The target was an EthD domain-containing protein from Alphaproteobacteria. Its binding site lay mainly on two helical stretches, bordered by loops and a strand.

Target sequence: MSREDFVRHWLDVHVPMCHAVPGLRGYAVSAIVEQQSRPDVSVLPMGEFDGVAQVWFDSLEARAAAGASAEGKRWHADGGTIIGGIRMFVTKEYAVVPLSANRPRYKTLSVIKRRDGLTSEQFHHEWRDIHAPMAQAVPELRGFTLSEVVEEQFRADIAPFKLDGPVDGFTESWWDSPQSRARMVASDEGKAWFAHGSTFIGHIRSVLLEERVIVPVQASAAA

Starting nanobody sequence: QVQLQESGGGLVQTGGSLRLSCKASGRTKSIILEAWSRQAPGKQREFVASIRTNTGTAYYSGSVKGRFTVSRDNAKETVYLQMNDLKPEDSAVYYCAAIALSPNRKRSSFYFYWGRGTQVTVSS

Folding the sequences together gives this model.
């Protein structure tokens, strides 16, 4: 399957099937615009991938129920016809810089592995208690979310692509443009933020994404 | 090089209000973000609210959004936390914190400063 055939099927057939899936609270898909690098942290070795899909449910039980439904099974099976390799993570999100309703379309997704010699507890202290508040002080940043990996999941019909794990987490940062991010990186605040990151991040893989929100994240029905 | 002094804590009934103050002294021109955190007995310290010194942009935890307001008086170098509709679960020691930026042509660094804390107790 060519890349063009994959993208056409993904966007025109696969993505719209989400609207029939029960319990889905949010859905976003992102195409990779470019790889992003930083000279102060080693690149996390991992296989090539073409996109990112994010789904939201009220609970793991709600996700399981959606997957067991006829609609969920069709959506899952369709994914199996076009996806050659996948890595799937259940995460817990923390919105550090909340997004406004006028959501920018550019974001950087980073896959993070902690420095050798740090325990999980030491990494999370540096990340959540120290690094995350710094994000509130840097310029140009329109949104910032960190996601702790709860578990990695696997499906029998699609092999996982190579990734030198374990993955400790992900960050998402939103920007008005790639140039907005470049200005943050060059600022005194950005330099201090990145310098701190290098003290606890051992490997990182970063990609600039163009995000498409298919189903905006919805508040729980129990509200 | 930055000292933070909290005040305004005390005992209040459920549904009541308190205003906390945090006065910064020392090398305060380098402060770029000020924040409130809290710690209840047997629990980890948690973020409450923060405010940028240059833009006044404020951030809130989900548990306090809509009830608490952070503000800053630049002339007095004081940050405030207005706490309305207080609940027993808001009982904690409240800490003021500041992030300072030390720009350097070779390396810029953030520095964190913490106050001693002030007790807030919400009775039912």
């Amino acid at each position: 399957m060519s890349r063009e055939d994959f993208v056409r099927h993904w966007l025109d057939v696969h993505v719209p099937m989400c609207h029939a899936v029960p319990g889905l609270r949010g859905y976003a898909v992102s195409a990779i615009v470019e790889q992003q690098s930083r000279p102060d942290v080693s690149v996390l070795p991992m296989g090539e991938f073409d996109g990112v899909a994010q789904v939201w449910f009220d609970s793991l039980e709600a996700r399981a129920a959606a997957g067991a439904s006829a609609e969920g099974k069709r959506w899952h099976a369709d994914g199996g016809t076009i996806i050659g390799g996948i890595r799937m993570f259940v995460t817990k999100e923390y919105a550090v810089v909340p997004l406004s309703a006028n959501r920018p379309r550019y974001k950087t997704l980073s896959v993070i592995k902690r420095r050798d010699g740090l325990t999980s507890e030491q990494f999370h202290h540096e990340w959540r208690d120290i690094h995350a508040p710094m994000a509130q002080a840097v310029p140009e940043l329109r949104g910032f979310t960190l996601s702790e990996v709860v578990e990695e999941q696997f499906r029998a019909d699609i092999a996982p692509f190579k990734l030198d794990g374990p993955v400790d987490g992900f960050t998402e940062s939103w920007w008005d443009s790639p140039q907005s991010r470049a200005r943050m990186v060059a600022s005194d605040e950005g330099k201090a933020w990145f310098a701190h990151g290098s003290t606890f991040i051992g490997h990182i893989r970063s990609v600039l994404l163009e995000e498409r929100v298919i189903v905006p994240v919805q508040a729980s029905a129990a509200a | 090089q930055v000292q933070l002094q909290e005040s305004g804590g005390g005992l209040v009934q459920t549904g009541g209000s308190l205003r906390l103050s945090c006065k910064a002294s020392g090398r305060t021109k380098s402060i770029i973000l000020e924040a409130w955190s809290r710690q209840a007995p047997g629990k980890q310290r948690e973020f409450v609210a923060s405010i940028r010194t240059n833009t006044g942009t404020a951030y809130y935890s989900g548990s306090v959004k809509g009830r608490f307001t952070v503000s800053r008086d630049n002339a007095k170098e004081t940050v405030y936390l207005q706490m309305n509709d207080l609940k027993p679960e808001d009982s904690a020691v409240y800490y003021c914190a500041a992030i300072a930026l030390s720009p350097n042509r070779k390396r810029s660094s953030f520095y964190f400063y913490w106050g001693r804390g002030t007790q807030v107790t919400v009775s039912s």

One target stretch presented the nonpolar I130, P133, M134 and A137 beside the polar Q136. The other carried the charged D188, E189 and K191 beside A192 and W193. The nanobody met the first with all three CDRs and the second with CDR3. Numbering is sequential along each chain rather than by an antibody scheme. All structures and outcomes here were computed, and none was measured in an assay.

Mutant 1 carried two CDR1 substitutions, S to R at position 30 and I to V at position 32. Under this pair, predicted affinity went up relative to the starting design. Position 30 had no steady target contact before or after. Binder I32 had rested against target A137, whereas the smaller valine only grazed A137 and E189. These contacts did not explain the gain, and neither substitution could be credited alone. Both were carried forward.

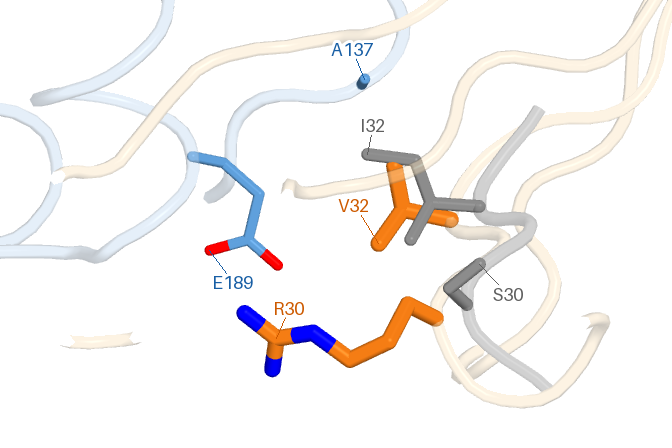
I to V at position 32 and S to R at position 30, with old side chains gray, new ones orange, and target A137 and E189 blue. The close-ups each come from a single predicted structure, whose polar contacts are dashed; the description keeps to bonds found in a majority of the models.

Mutant 2 changed I to M at position 99 in CDR3. With it, the modelled hold on the target loosened compared with the best design so far. Isoleucine had packed against target P133. Methionine reached M134 too, but binder F110 lost its contact with target W193. The longer side chain may have disturbed neighboring packing, and I99 was kept.

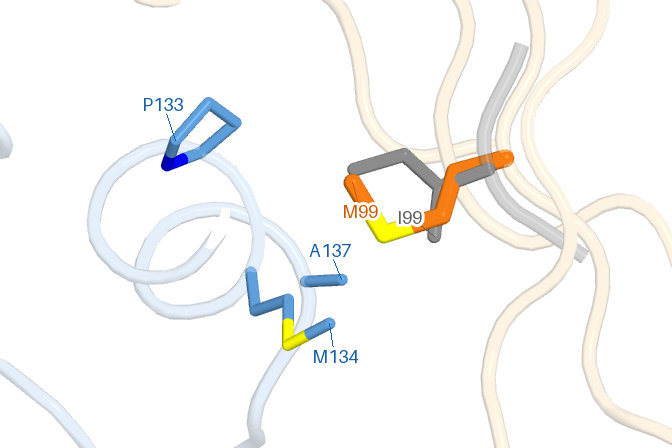
I to M at position 99, with target P133, M134 and A137.

In mutant 3, F to L at position 110 in CDR3, affinity was expected to decrease sharply. Phenylalanine had bridged both helical stretches, touching target M134, A137, E189, A192 and W193. With leucine, the binder could not be placed reliably. Leucine is also hydrophobic, so the size and flat face of the ring probably mattered. F110 stayed.

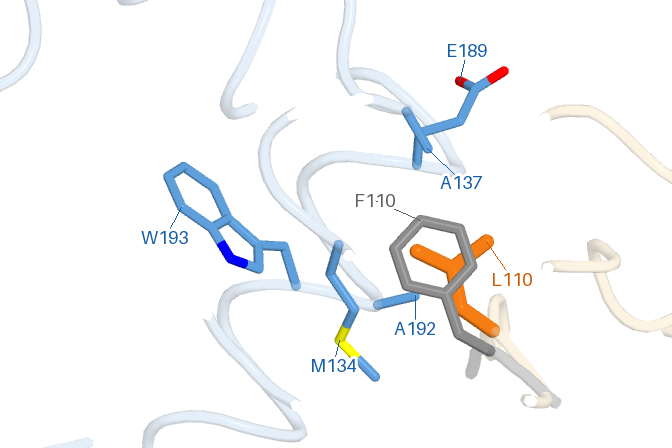
F to L at position 110, with target M134, A137, E189, A192 and W193.

Mutant 4 changed Y to H at position 59 in CDR2. Under this substitution, predicted affinity went down steeply. Tyrosine had lain against target V97 and Q136, and histidine gave no dependable binding arrangement. Its smaller, more polar ring may have covered that surface poorly. Y59 was retained.

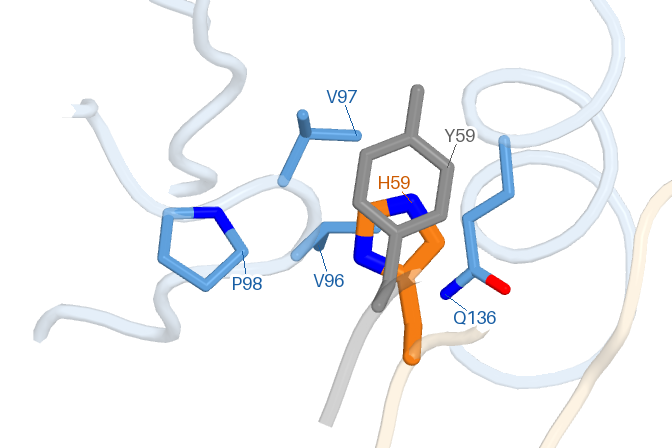
Y to H at position 59, with target V96, V97, P98 and Q136.

With mutant 5, S to P at position 108 in CDR3, the computed hold tightened. Serine had packed against target K191 and A192. Proline kept those contacts and added D188, while binder L33 gained contact with target A137. Proline offers a nonpolar ring and restricts the backbone, so it may have steadied the loop against the helix. This became the best design so far.

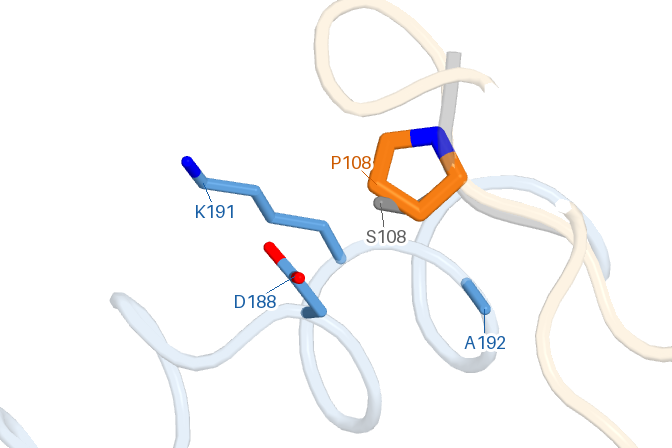
S to P at position 108, with target D188, K191 and A192.

Mutant 6 combined R to S at position 52 in CDR2 with R to T at position 107 in CDR3. Affinity was expected to decrease greatly. Binder R52 had packed against target Q136 and A137 and hydrogen-bonded to the backbone of V138, while binder R107 had no steady contact. No trustworthy pose emerged for the mutant. The old contacts made the loss of R52 the likelier cause, though the pair could not establish that. Neither substitution was kept.

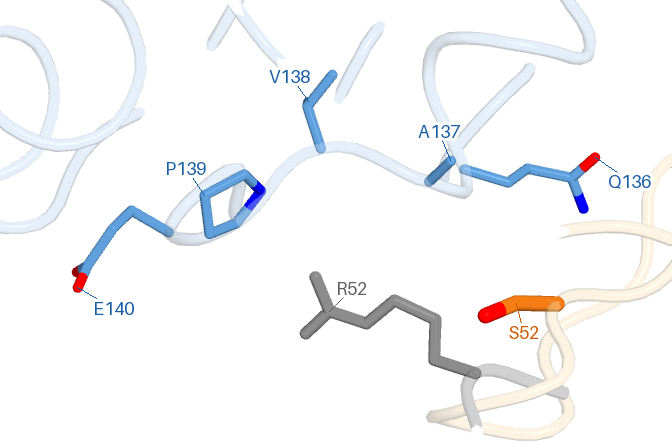
R to S at position 52, with target Q136, A137, V138, P139 and E140.

Mutant 7 paired R to S at position 52 with I to R at position 99. Under these substitutions, predicted affinity fell far, and the binder's placement became uncertain. Serine lacked the reach of R52, and position 99, which had lightly touched target P133 and M134, now brought a long, charged side chain toward a nonpolar patch. Either could have done harm, and both were dropped.

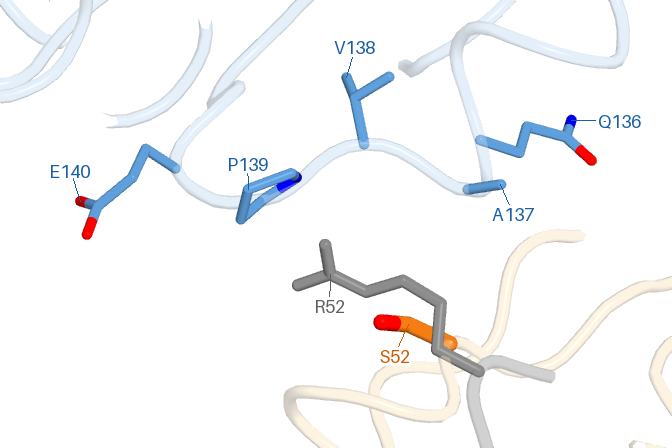
R to S at position 52, with the mutant laid onto the earlier design's pose beside target Q136 to E140.

With mutant 8, Y to E at position 59, the modelled hold loosened greatly. Where tyrosine had packed against target V97 and Q136, glutamate only brushed P98 and Q136. Binder R52 gained a hydrogen bond to the backbone of target Q136, which did not compensate. Together with the histidine result, this suggested a need for a broad, largely nonpolar ring. Y59 stayed.

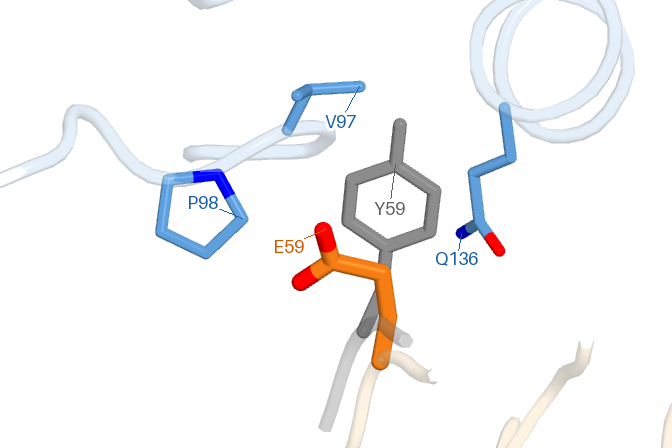
Y to E at position 59, with target V97, P98 and Q136.

In mutant 9, I to D at position 99, a large decrease in affinity was predicted. Isoleucine had only skimmed target P133 and M134, yet aspartate left no reliable model of the complex. Shielding a charge from water beside those nonpolar residues was probably costly. The substitution was discarded.

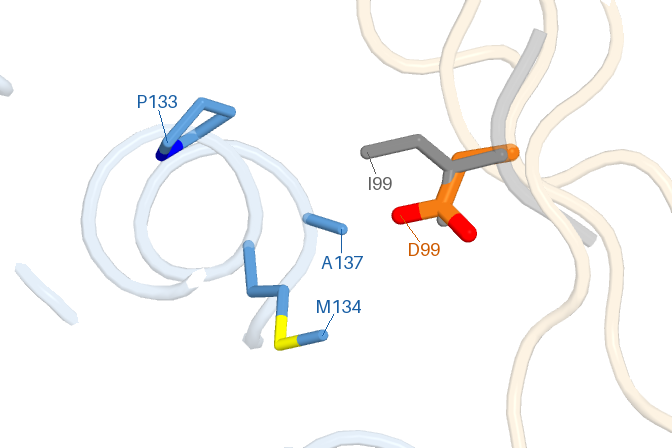
I to D at position 99, with the mutant laid onto the earlier design's pose beside target P133, M134 and A137.

Mutant 10 changed P to Q at position 108. Under this substitution, computed affinity went down. Glutamine met target D188, K191 and A192 just as proline had, so the contacts did not account for the loss. Serine and glutamine both leave the backbone freer, which fitted the idea that proline helped through loop shape. P108 was kept.

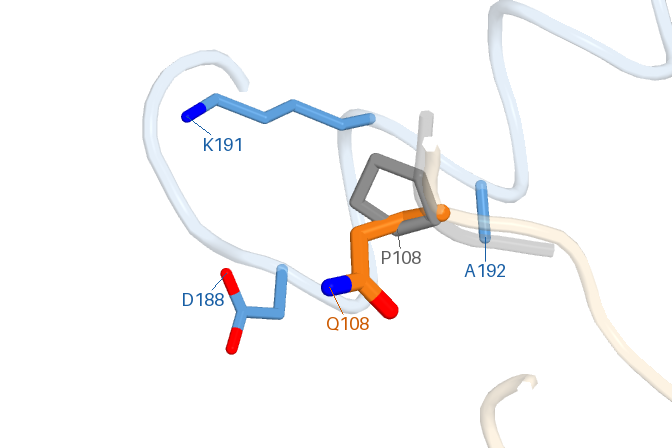
P to Q at position 108, with target D188, K191 and A192.

With mutant 11, L to V at position 33 in CDR1, the predicted hold loosened. Valine still packed against target Q136 and A137. Binder R52 even gained hydrogen bonds to their backbones, and binder F112 gained contact with target P133. The contacts left the loss unexplained, although the shorter valine may have filled the space less well. L33 remained.

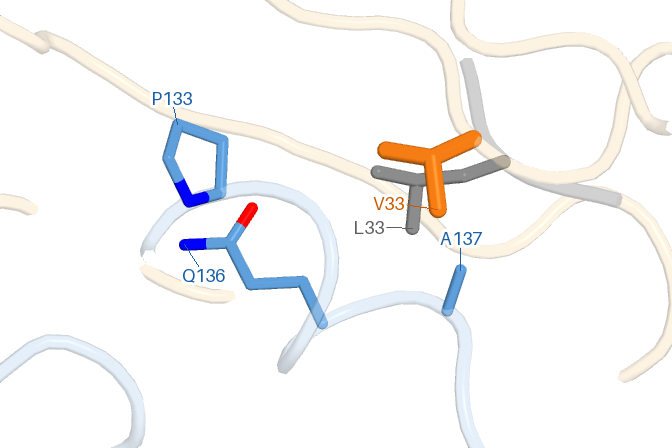
L to V at position 33, with target P133, Q136 and A137.

Mutant 12 carried S to Q at position 50 and Y to I at position 59, both in CDR2. Affinity was expected to drop sharply. Binder S50 had hydrogen-bonded to target Q136, and binder Y59 had lain against target V97 and Q136. The mutant could not be positioned with confidence. Glutamine may have crowded the site, and isoleucine removed the ring, but their effects could not be separated. Neither was carried forward.

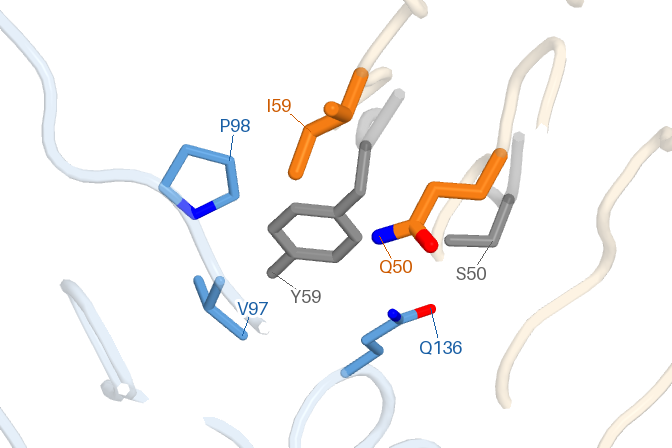
Y to I at position 59 and S to Q at position 50, with target V97, P98 and Q136.

Mutant 13 changed I to Q at position 99. Under this substitution, modelled affinity went down. Glutamine replaced light contact with target P133 and M134 by a hydrogen bond to the P133 backbone, and binder R30 gained a salt bridge to target D188. That these polar bonds did not pay off suggested that the position suited a compact, nonpolar side chain. I99 stayed.

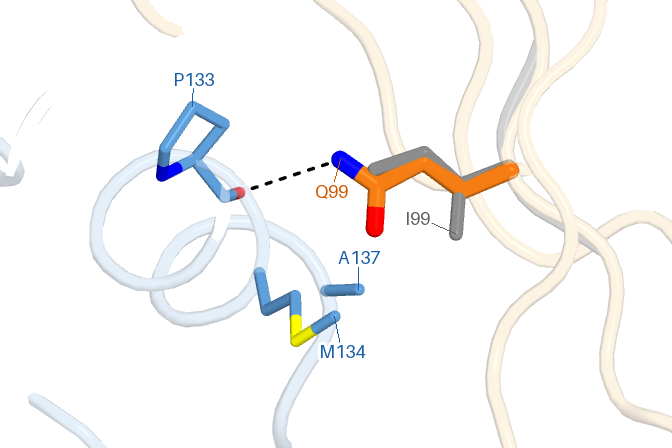
I to Q at position 99, with target P133, M134 and A137.

With mutant 14, S to R at position 109 in CDR3, the predicted hold tightened. Both side chains only grazed target A192, so direct contacts did not explain the gain. Added positive charge near the acidic target residues D188 and E189 was one possible reason. This became the best design so far.

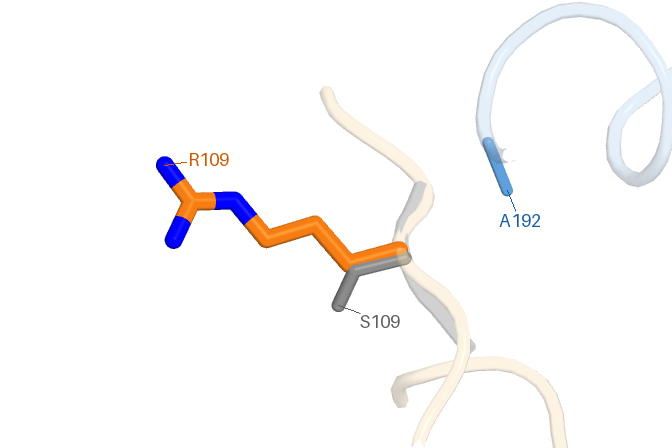
S to R at position 109, with target A192.

In mutant 15, R to S at position 52 alone, affinity was expected to decrease greatly. In the best design so far, R52 had packed against target Q136. The mutant adopted a different pose, in which serine hydrogen-bonded to target E126 and touched T199. The long arginine therefore seemed to help fix the binder's orientation, and it was retained.

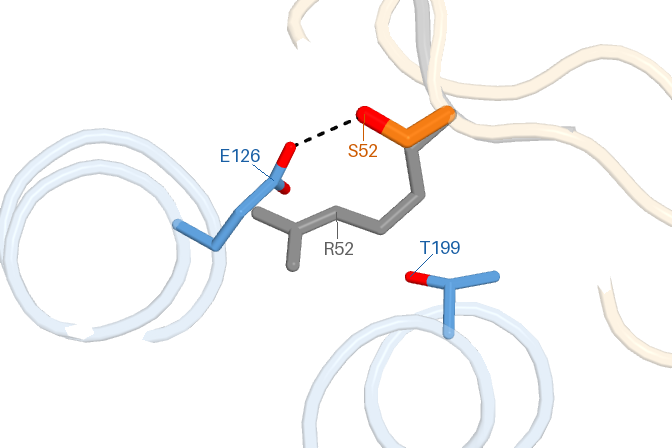
R to S at position 52, with the old binder laid onto the new pose beside target E126 and T199.

Mutant 16 combined R to T at position 52 with L to V at position 101 in CDR3. Under this pair, predicted affinity went down steeply. Binder R52 had rested on target Q136, and binder L101 on target D188 and E189. With both shortened, no convincing pose was found. Losing the arginine may have been enough, as with serine, so the effect of valine remained unknown. Neither was kept.

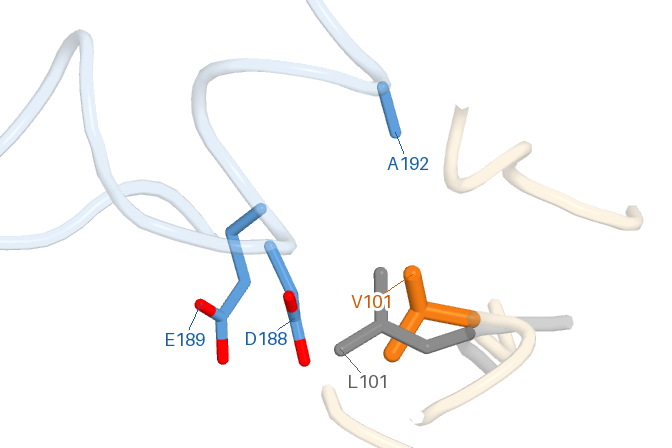
L to V at position 101, with target D188, E189 and A192.

The best design overall was mutant 14, which carried S to R at position 30, I to V at position 32, S to P at position 108 and S to R at position 109. It was predicted to bind far better than the start, with moderate confidence in the modelled interface.

Final nanobody sequence: QVQLQESGGGLVQTGGSLRLSCKASGRTKRIVLEAWSRQAPGKQREFVASIRTNTGTAYYSGSVKGRFTVSRDNAKETVYLQMNDLKPEDSAVYYCAAIALSPNRKRPRFYFYWGRGTQVTVSS

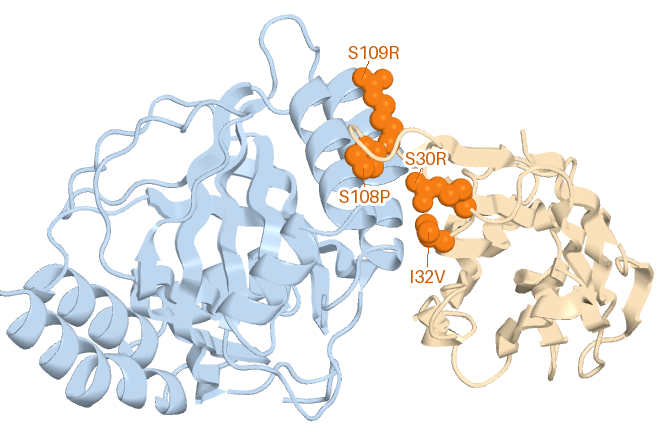
The whole final complex, with the target pale blue, the binder pale orange, and side chains that differ from the start as orange spheres.

Against this target, the predictions favored a binder with a large aromatic side chain, F110, bridging the two helical stretches, and a close-fitting group around target Q136. That group comprised leucine at position 33, a long arginine at 52 and a tyrosine ring at 59, along with framework F47 and a hydrogen bond from S50. In CDR3, they favored a compact, nonpolar isoleucine at 99, a rigid proline at 108 and arginine at 109. R30 and V32 were favored as a pair. The final model also placed binder F112 against target I130 and M134, binder L101 against target D188 and E189, and binder R105 in a salt bridge with D188, though none of these, nor F47 or S50, was tested alone.

The predictions disfavored smaller side chains at binder positions 33, 52, 59 and 110, a charged, polar or longer one at 99, and a more flexible residue at 108. Extra contacts were not enough in themselves, since several mutants gained packing or hydrogen bonds and were still predicted to bind more weakly.